# Design review: a nanobody against an XRE-family transcriptional regulator

The target is a transcriptional regulator from Pseudomonadota that contains an XRE-family helix-turn-helix domain.

Target sequence: MTIGERLKEERSRLGLSQTDLGAAGGVGKTTQINYEKGAGTPDAKYLAAVEGLGVDVLYVVTGQRLSMGENQLSNDDLEIVKHVRNLGDEDKGAVMRLLRAFTVNR

Starting nanobody, numbered sequentially along the chain: QVQLQESGGGLVQAGGSLRLSCKASGITVSFLQMTWYRQAPGKERELVALISVRDRTYTVDSVKGRFTISRDNVQNTVYLEMNNLKPEDTAVYYCNARDTDTEEQYWGQGTQVTVSS

This is the structural model for those sequences.
């Protein structure tokens, strides 16, 4: 996939119109369409701006997404991680022992 | 059961302020893209403000500097703070939640904002 095709993919993932993504990047709708077709190249100022809307700029530019240690963590997994991060070391140990106990006999 | 409920709309004079709230249940706002849209009579629904899953915000130029979107993860609520309101801001305001991994969306029922001159 091209940079323009990945940019279109990201815009669709976020549910944004070409007008709204373009405006966030400081360009008009026609320029946004041209970027998606590969008829122009987004500059760094544009990419920094659209990253604020949630565009994965690494993916758009390189075709690779940032891996967060272990990929495919669910929202439930992330909520568990947030709670664990707020624990002291002794309490983390207790949680780890509990989790081990639940999973060893499975 | 996913539910989004907007509140805080009403009638206000030009130059005034309102704070809209979007309280969520059945979903967690901190994991979702949250967006305020508005729709004036006879016009298409338009994006007003967005807060990403990473707490980055965007507001459209017509309300930039006047409207602020924010999220309270403890209350599971998204806000739209609207200052220096103009008659052109008159619309029904809708809260939207979008899971950007699955593209599933949820909509509130909307709250009316009327700005008199």
């Amino acid at each position: 996939m091209t940079i323009g095709e990945r940019l279109k993919e990201e815009r669709s993932r976020l549910g944004l119109s070409q007008t709204d993504l373009g405006a966030a990047g400081g360009v008009g709708k026609t320029t946004q369409i041209n970027y998606e077709k590969g008829a122009g190249t987004p500059d760094a100022k544009y990419l920094a701006a659209v990253e604020g809307l949630g565009v994965d700029v690494l993916y758009v530019v390189t075709g690779q997404r940032l891996s967060m240690g272990e990929n495919q963590l669910s929202n439930d997994d992330l909520e568990i991680v947030k709670h664990v991060r707020n624990l002291g070391d002794e309490d983390k140990g207790a949680v780890m022992r509990l989790l081990r106990a639940f999973t060893v006999n499975r | 059961q996913v539910q989004l409920q907007e509140s805080g709309g009403g009638l206000v004079q030009a130059g005034g302020s309102l704070r809209l709230s979007c309280k969520a249940s059945g979903i967690t706002v901190s994991f979702l893209q949250m967006t305020w849209y508005r729709q004036a009579p006879g016009k298409e629904r338009e994006l007003v403000a967005l807060i990403s899953v990473r707490d980055r915000t965007y507001t459209v130029d017509s309300v930039k500097g006047r409207f602020t979107i924010s999220r309270d993860n403890v209350q599971n609520t998204v806000y739209l703070e609207m200052n220096n309101l103009k008659p052109e801001d008159t619309a029904v305001y809708y809260c939207n939640a979008r899971d950007t991994d699955t593209e599933e969306q949820y909509w509130g029922q909307g709250t009316q904002v009327t700005v008199s001159s």

All structures and binding changes here are computational predictions, not measurements.

## The three binding loops

The first variant changes binder phenylalanine 31 to asparagine and glutamine 33 to phenylalanine, both in CDR1. Phe31 rests against target Lys82, and Gln33 hydrogen-bonds to the backbone of target Leu14. The pair is predicted to be strongly deleterious relative to the starting design. No reliable binding pose emerges, plausibly because an aromatic contact and a hydrogen bond disappear together.

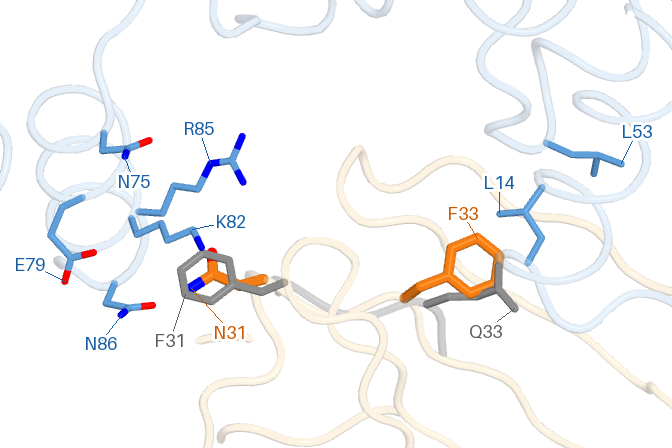
Phenylalanine 31 to asparagine and glutamine 33 to phenylalanine near target Leu14 and Lys82, with old side chains gray, new ones orange and target residues blue. Here and below, any dashes link polar atoms that lie close in one sampled model; a bond that most other predictions lack is treated as absent in the text.

Again from the starting design, the next variant changes arginine 56 to glycine in CDR2 and aspartate 101 to asparagine in CDR3. Arg56 lies against target Gly52, while Asp101 has no steady partner. This variant ranks higher and becomes the running best. Gly56 grazes target Gly52 and Leu53, and Asn101 brushes target Arg13 and Asn75. Shedding a long side chain may help CDR2 settle, but neither mutation can be credited alone.

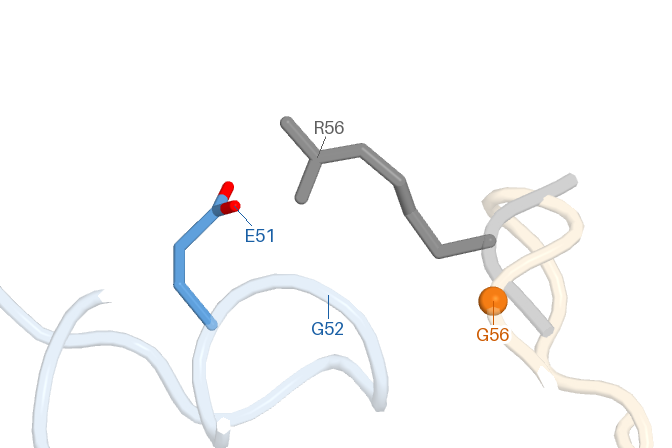
Arginine 56 to glycine, beside target Glu51 and Gly52.

With both carried forward, threonine 28 to isoleucine in CDR1 is paired with arginine 98 to leucine in CDR3. Thr28 only skims target Glu79 and His83, whereas Arg98 hydrogen-bonds to the target backbone at Ser12 and Arg13 and contacts Leu14 and Gly15. The variant underperforms in silico. Ile28 still skims target Glu79, and Leu98 keeps only the contact with target Leu14. The lost hydrogen bonds, which a leucine side chain cannot supply, are the likelier cause.

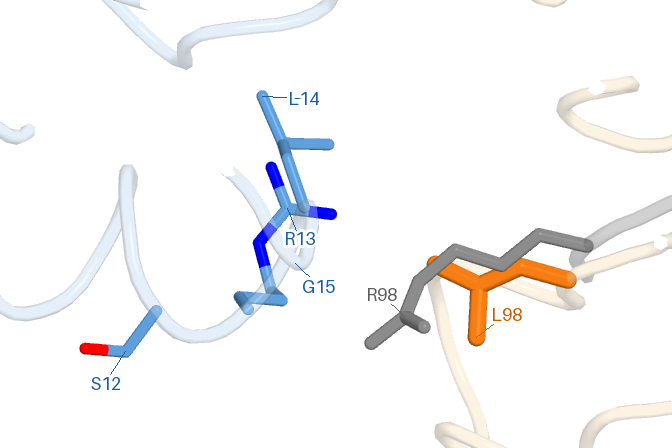
Arginine 98 to leucine, beside target Ser12, Arg13, Leu14 and Gly15.

In CDR2, leucine 50 to threonine comes with serine 52 to valine. Leu50 lightly touches target Leu16 and Leu53, and Ser52 hydrogen-bonds to the backbone of target Gly52 while sitting against target Leu53. These mutations are predicted to destabilize the complex severely. The nanobody cannot be placed with confidence. Valine has no hydroxyl for the backbone bond, though the smaller, more polar Thr50 may also contribute.

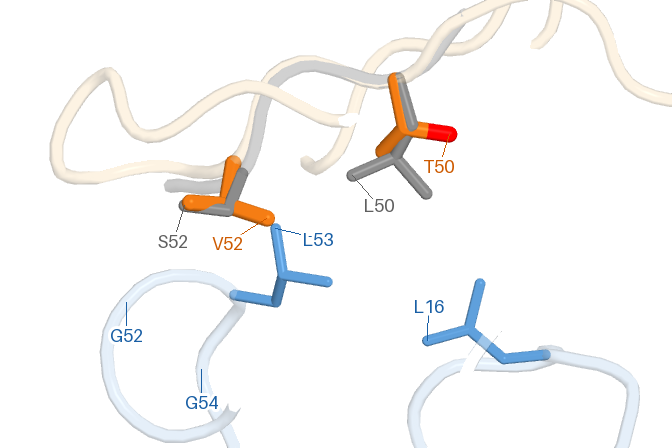
Leucine 50 to threonine and serine 52 to valine, overlaid on the earlier pose near target Leu16, Gly52 and Leu53.

Glycine 56 to lysine adds a long, charged side chain where the binder just grazes target Gly52 and Leu53. It ranks far lower than the running best, and no dependable pose is found. Together with the earlier removal of arginine, this suggests that the site favors a small residue, or a backbone shape that glycine adopts easily.

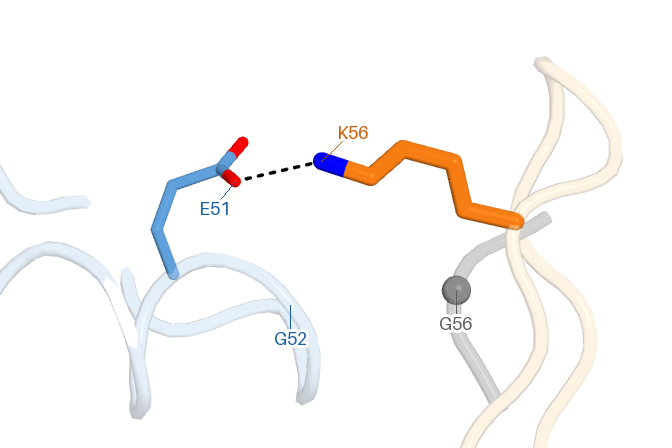
Glycine 56 to lysine, beside target Glu51 and Gly52.

Back in CDR1, a variant combines serine 30 to glutamate with phenylalanine 31 to asparagine. Ser30 has no consistent contact, while Phe31 leans on target Lys82 and His83 in the running best. The combination is predicted to be very harmful. Neither new residue holds a contact, and the pose shifts. Both variants containing Asn31 fare badly, which points to a role for the aromatic ring, although each carries a second mutation.

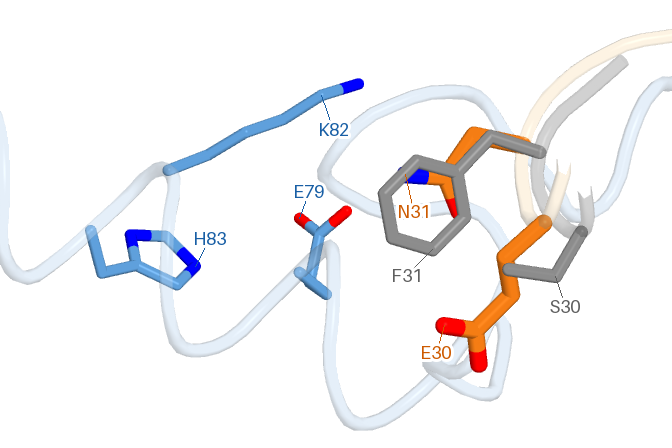
Serine 30 to glutamate and phenylalanine 31 to asparagine, with target Glu79, Lys82 and His83.

Threonine 100 to serine removes one methyl group from CDR3. Thr100 sits against target Leu14 and uses its own backbone to hydrogen-bond to target Arg13. The mutation is predicted to be highly deleterious, leaving the pose uncertain. Serine has the same backbone, so the cost probably lies in the methyl group, which can cover the target leucine and restrain the loop.

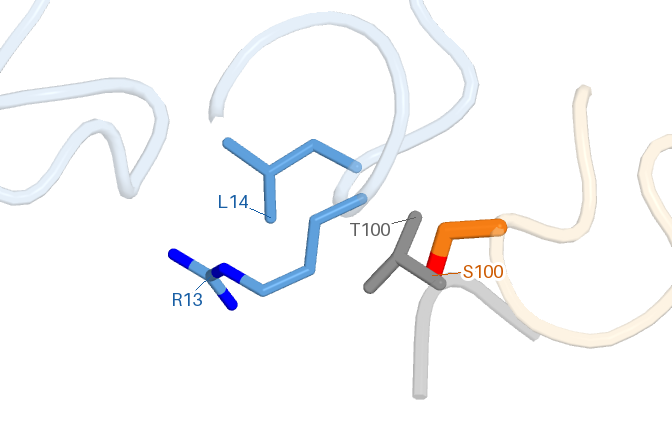
Threonine 100 to serine, beside target Arg13 and Leu14.

## CDR2 and the surface around target Leu53

The next variant changes serine 52 to tyrosine and arginine 54 to lysine. Ser52 bonds to the backbone of target Gly52, and Arg54 forms a salt bridge with target Glu51. It underperforms badly in silico and yields no convincing complex. Lysine preserves the positive charge, so suspicion falls mainly on the bulky tyrosine, introduced close to the target backbone.

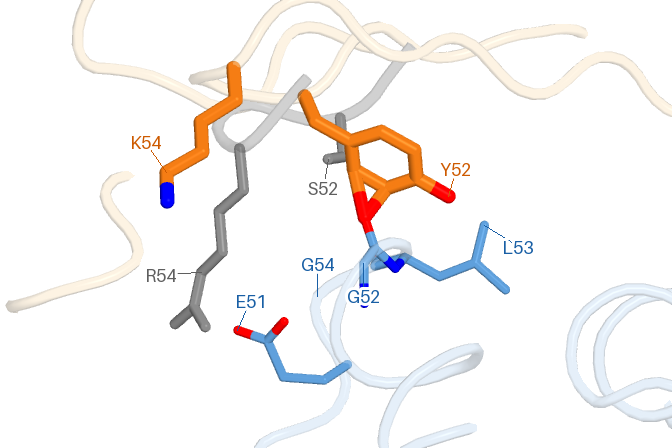
Serine 52 to tyrosine and arginine 54 to lysine, near target Glu51, Gly52 and Leu53.

Valine 53 to isoleucine is then paired with arginine 54 to glycine. Binder Val53 makes no steady contact, while Arg54 pairs with target Glu51. A large destabilization of the complex is predicted, with no trustworthy pose. Glycine cannot form the salt bridge and may loosen the loop, but an effect of the larger Ile53 cannot be excluded.

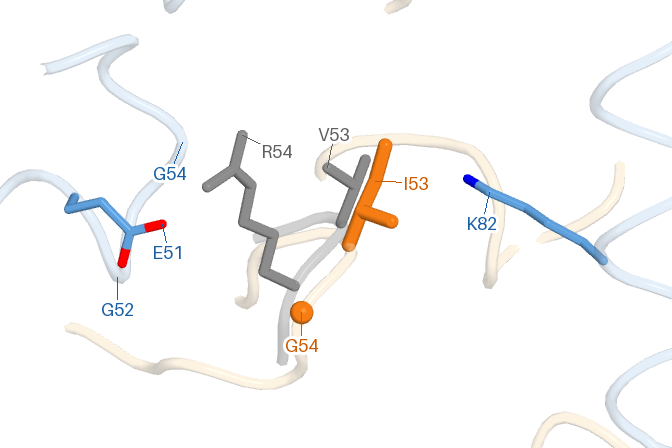
Valine 53 to isoleucine and arginine 54 to glycine, overlaid on the earlier pose near target Glu51 and Lys82.

Leucine 50 to isoleucine moves a branch point in the side chain that lightly touches target Leu16 and Leu53. The variant ranks far lower, and its placement on the target is unresolved. Such light contacts do not explain so large an effect. With size and hydrophobicity preserved, side-chain shape may be what matters.

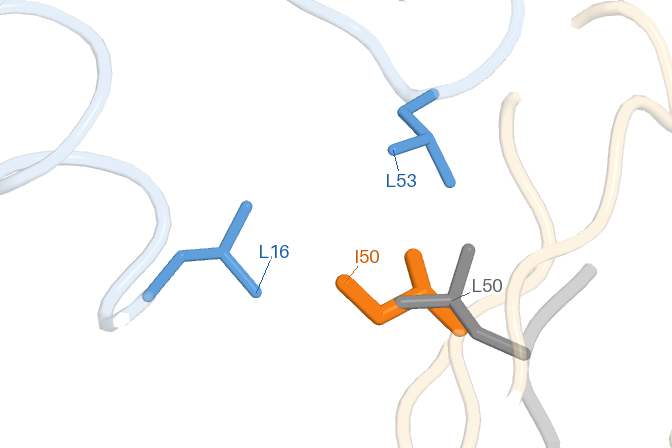
Leucine 50 to isoleucine, beside target Leu16 and Leu53.

Leucine 50 to phenylalanine puts a larger, aromatic group at the same light contact. This is predicted to be very harmful. Phe50 does press against target Leu16 and Leu53, so fuller contact need not mean a better design. The ring may disturb the fit of neighboring residues, consistent with a preference for leucine's shape.

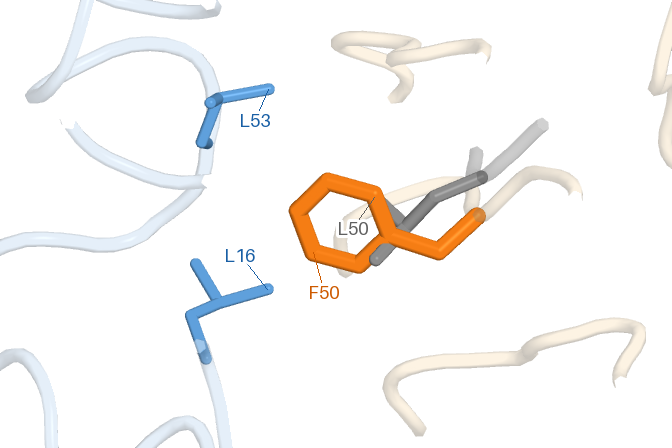
Leucine 50 to phenylalanine, beside target Leu16 and Leu53.

Serine 52 to methionine places a long, nonpolar side chain where serine bonds to target Gly52 and touches target Leu53. The variant underperforms by a wide margin in silico. No pose is reliable, probably because methionine needs more room and has no hydroxyl.

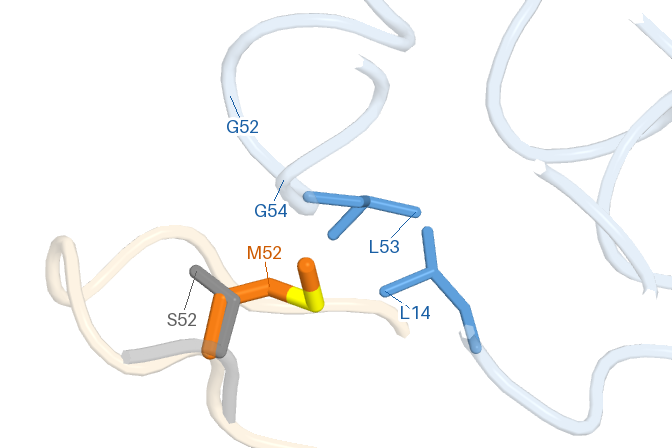
Serine 52 to methionine, overlaid on the earlier pose near target Leu14, Gly52 and Leu53.

Tyrosine 58 to tryptophan enlarges a CDR2 side chain that hydrogen-bonds to target Asp20 and lies across target Asp20, Ala23, Ala24 and Leu53. The mutation is predicted to be strongly deleterious, and no clear binding mode remains. Tryptophan lacks the hydroxyl that suits an aspartate partner, and its double ring may fit this helical surface poorly.

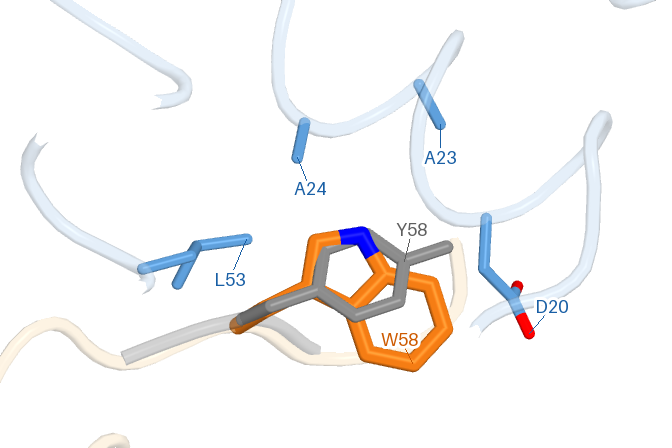
Tyrosine 58 to tryptophan, overlaid on the earlier pose near target Asp20, Ala23, Ala24 and Leu53.

Serine 52 to threonine adds a methyl group beside the hydroxyl that bonds to target Gly52. This ranks far lower, again without a settled pose. A hydroxyl alone is apparently not enough. Every replacement tried here is larger than serine, which suggests a tight space.

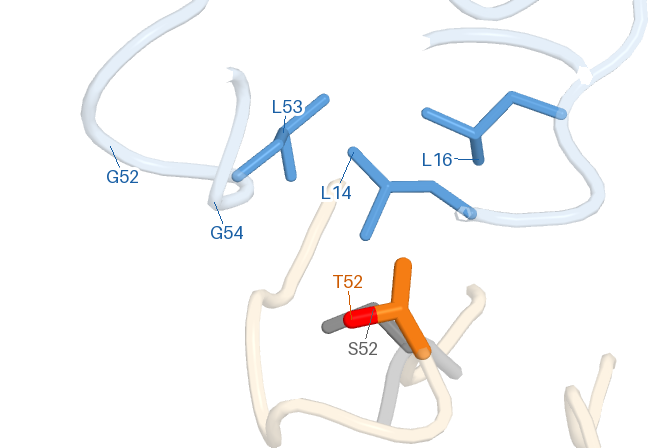
Serine 52 to threonine, near target Leu14, Leu16, Gly52 and Leu53.

## CDR3 and the helix at target Arg13

Glutamate 103 to arginine reverses the charge of a CDR3 residue that only brushes target Ser12 and Arg13. The mutation is predicted to be beneficial and joins the running best. Arg103 hydrogen-bonds to target Ser12 and lies against target Arg13, although the backbone of binder Thr100 loses its bond to that arginine. The longer reach and hydrogen-bond donors of Arg103 probably outweigh this loss, even beside another positive charge.

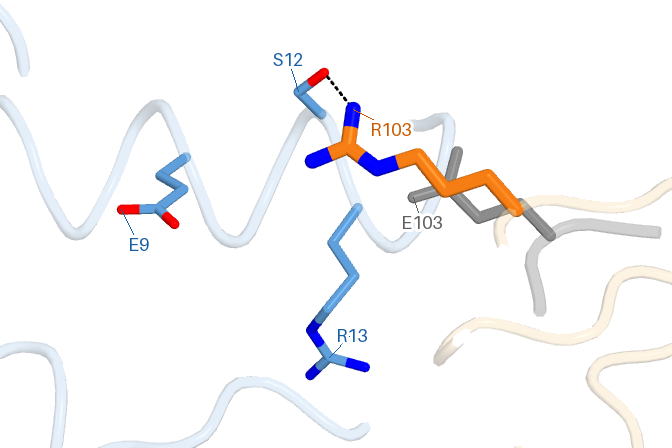
Glutamate 103 to arginine, near target Glu9, Ser12 and Arg13.

## CDR2 along target Glu51 to Gly54

With Arg103 in place, leucine 50 to threonine is combined with glycine 56 to glutamine. Leu50 skims target Leu16 and Leu53, and Gly56 grazes target Gly52 and Leu53. The pair is predicted to destabilize the complex greatly. Thr50 keeps only a light touch on target Leu16, while Gln56 rests on target Gly52. Elsewhere, binder Arg54 gains a hydrogen bond to the backbone of target Glu51, and Arg103 loses its bond to target Ser12. Either mutation could be responsible, since both positions have resisted single substitutions.

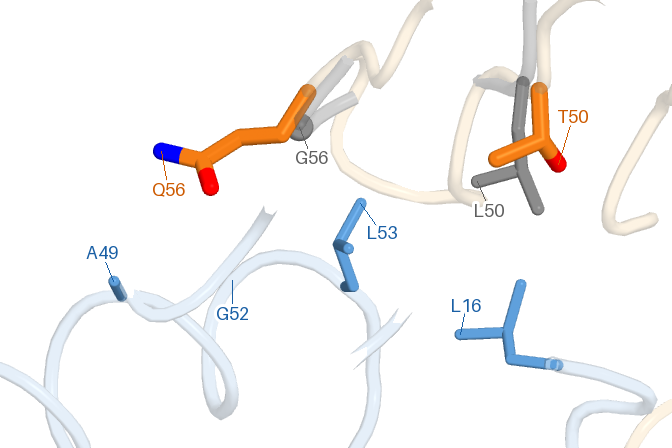
Leucine 50 to threonine and glycine 56 to glutamine, near target Leu16, Gly52 and Leu53.

Threonine 57 to aspartate introduces a negative charge at a faint contact with target Leu53. The variant ranks lower. Asp57 makes the same faint contact, so the contacts offer no explanation, though a charge may be unwelcome beside a hydrophobic leucine.

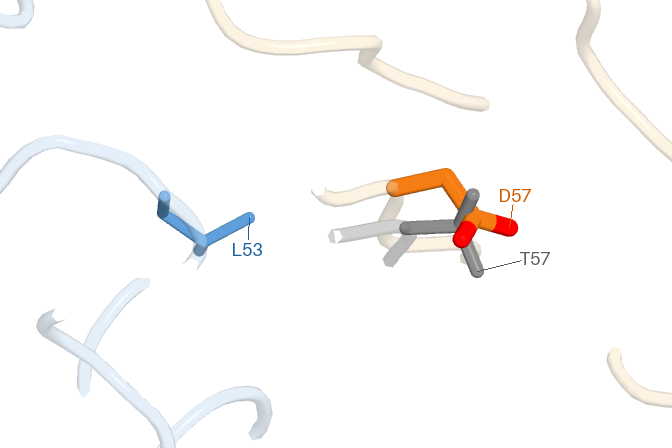
Threonine 57 to aspartate, beside target Leu53.

Arginine 54 to glutamate comes with threonine 57 to serine. Arg54 holds the salt bridge to target Glu51, and Thr57 brushes target Leu53. Together they are predicted to be harmful. Ser57 keeps its light contact, but Glu54 merely skims target Gly54. Trading the salt bridge for two like charges is the likelier cause.

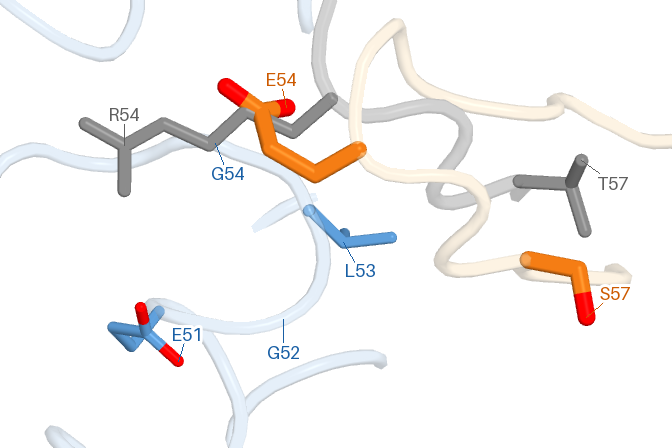
Arginine 54 to glutamate and threonine 57 to serine, near target Glu51, Leu53 and Gly54.

Arginine 54 to lysine, now on its own, changes the positive group paired with target Glu51. This variant outperforms the running best in silico and replaces it. Lys54 keeps the salt bridge, so the contacts do not explain the gain, although its smaller charged tip may fit more easily. The result supports blaming Tyr52 when the two came together.

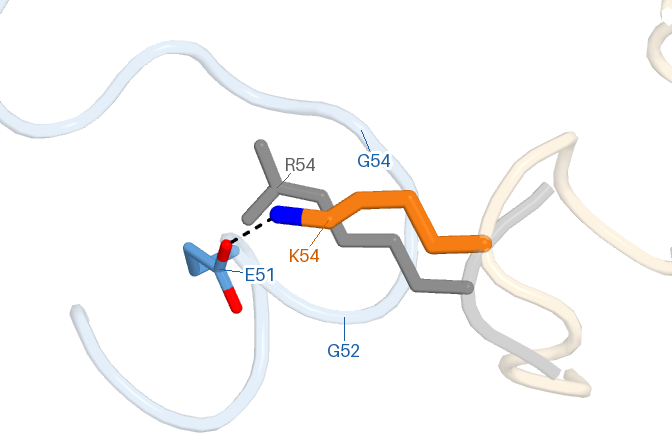
Arginine 54 to lysine, near target Glu51, Gly52 and Gly54.

## The whole interface

The best design overall carries arginine 54 to lysine, arginine 56 to glycine, aspartate 101 to asparagine and glutamate 103 to arginine. It ranks far higher than the start, and its interface is predicted with moderate confidence.

Final nanobody: QVQLQESGGGLVQAGGSLRLSCKASGITVSFLQMTWYRQAPGKERELVALISVKDGTYTVDSVKGRFTISRDNVQNTVYLEMNNLKPEDTAVYYCNARDTNTREQYWGQGTQVTVSS

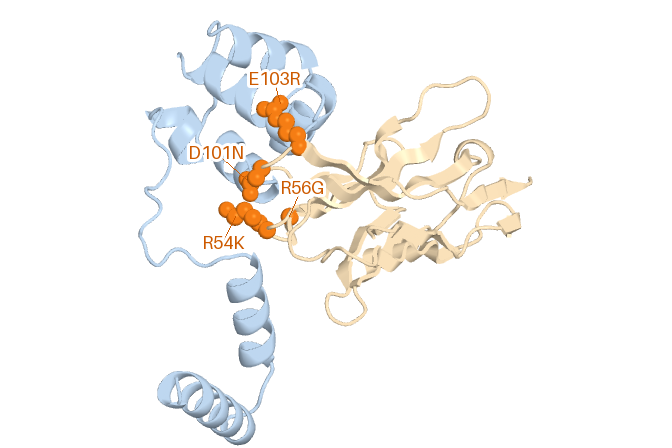
The final complex, with the target pale blue, the binder pale orange and side chains that differ from the start as orange spheres.

Around target Ser12 to Leu14, the predictions favor hydrogen-bond donors. Binder Gln33 and Arg98 bond to the target backbone, Arg103 reaches target Ser12, and Thr100 bonds to target Arg13 while covering Leu14. An aromatic ring appears useful at binder position 31, which now rests on target Leu78 and Glu79.

In CDR2, they favor a small serine at 52 against the target backbone, a positive charge at 54 (preferably lysine) facing target Glu51, and tyrosine at 58 bonding to target Asp20. They argue against replacing binder Leu50, adding bulk at 52, 56 or 58, placing acidic residues at 54 or 57, and trimming Thr100. Even conservative swaps are often predicted to cost heavily, so exact shape seems to matter as much as chemical class.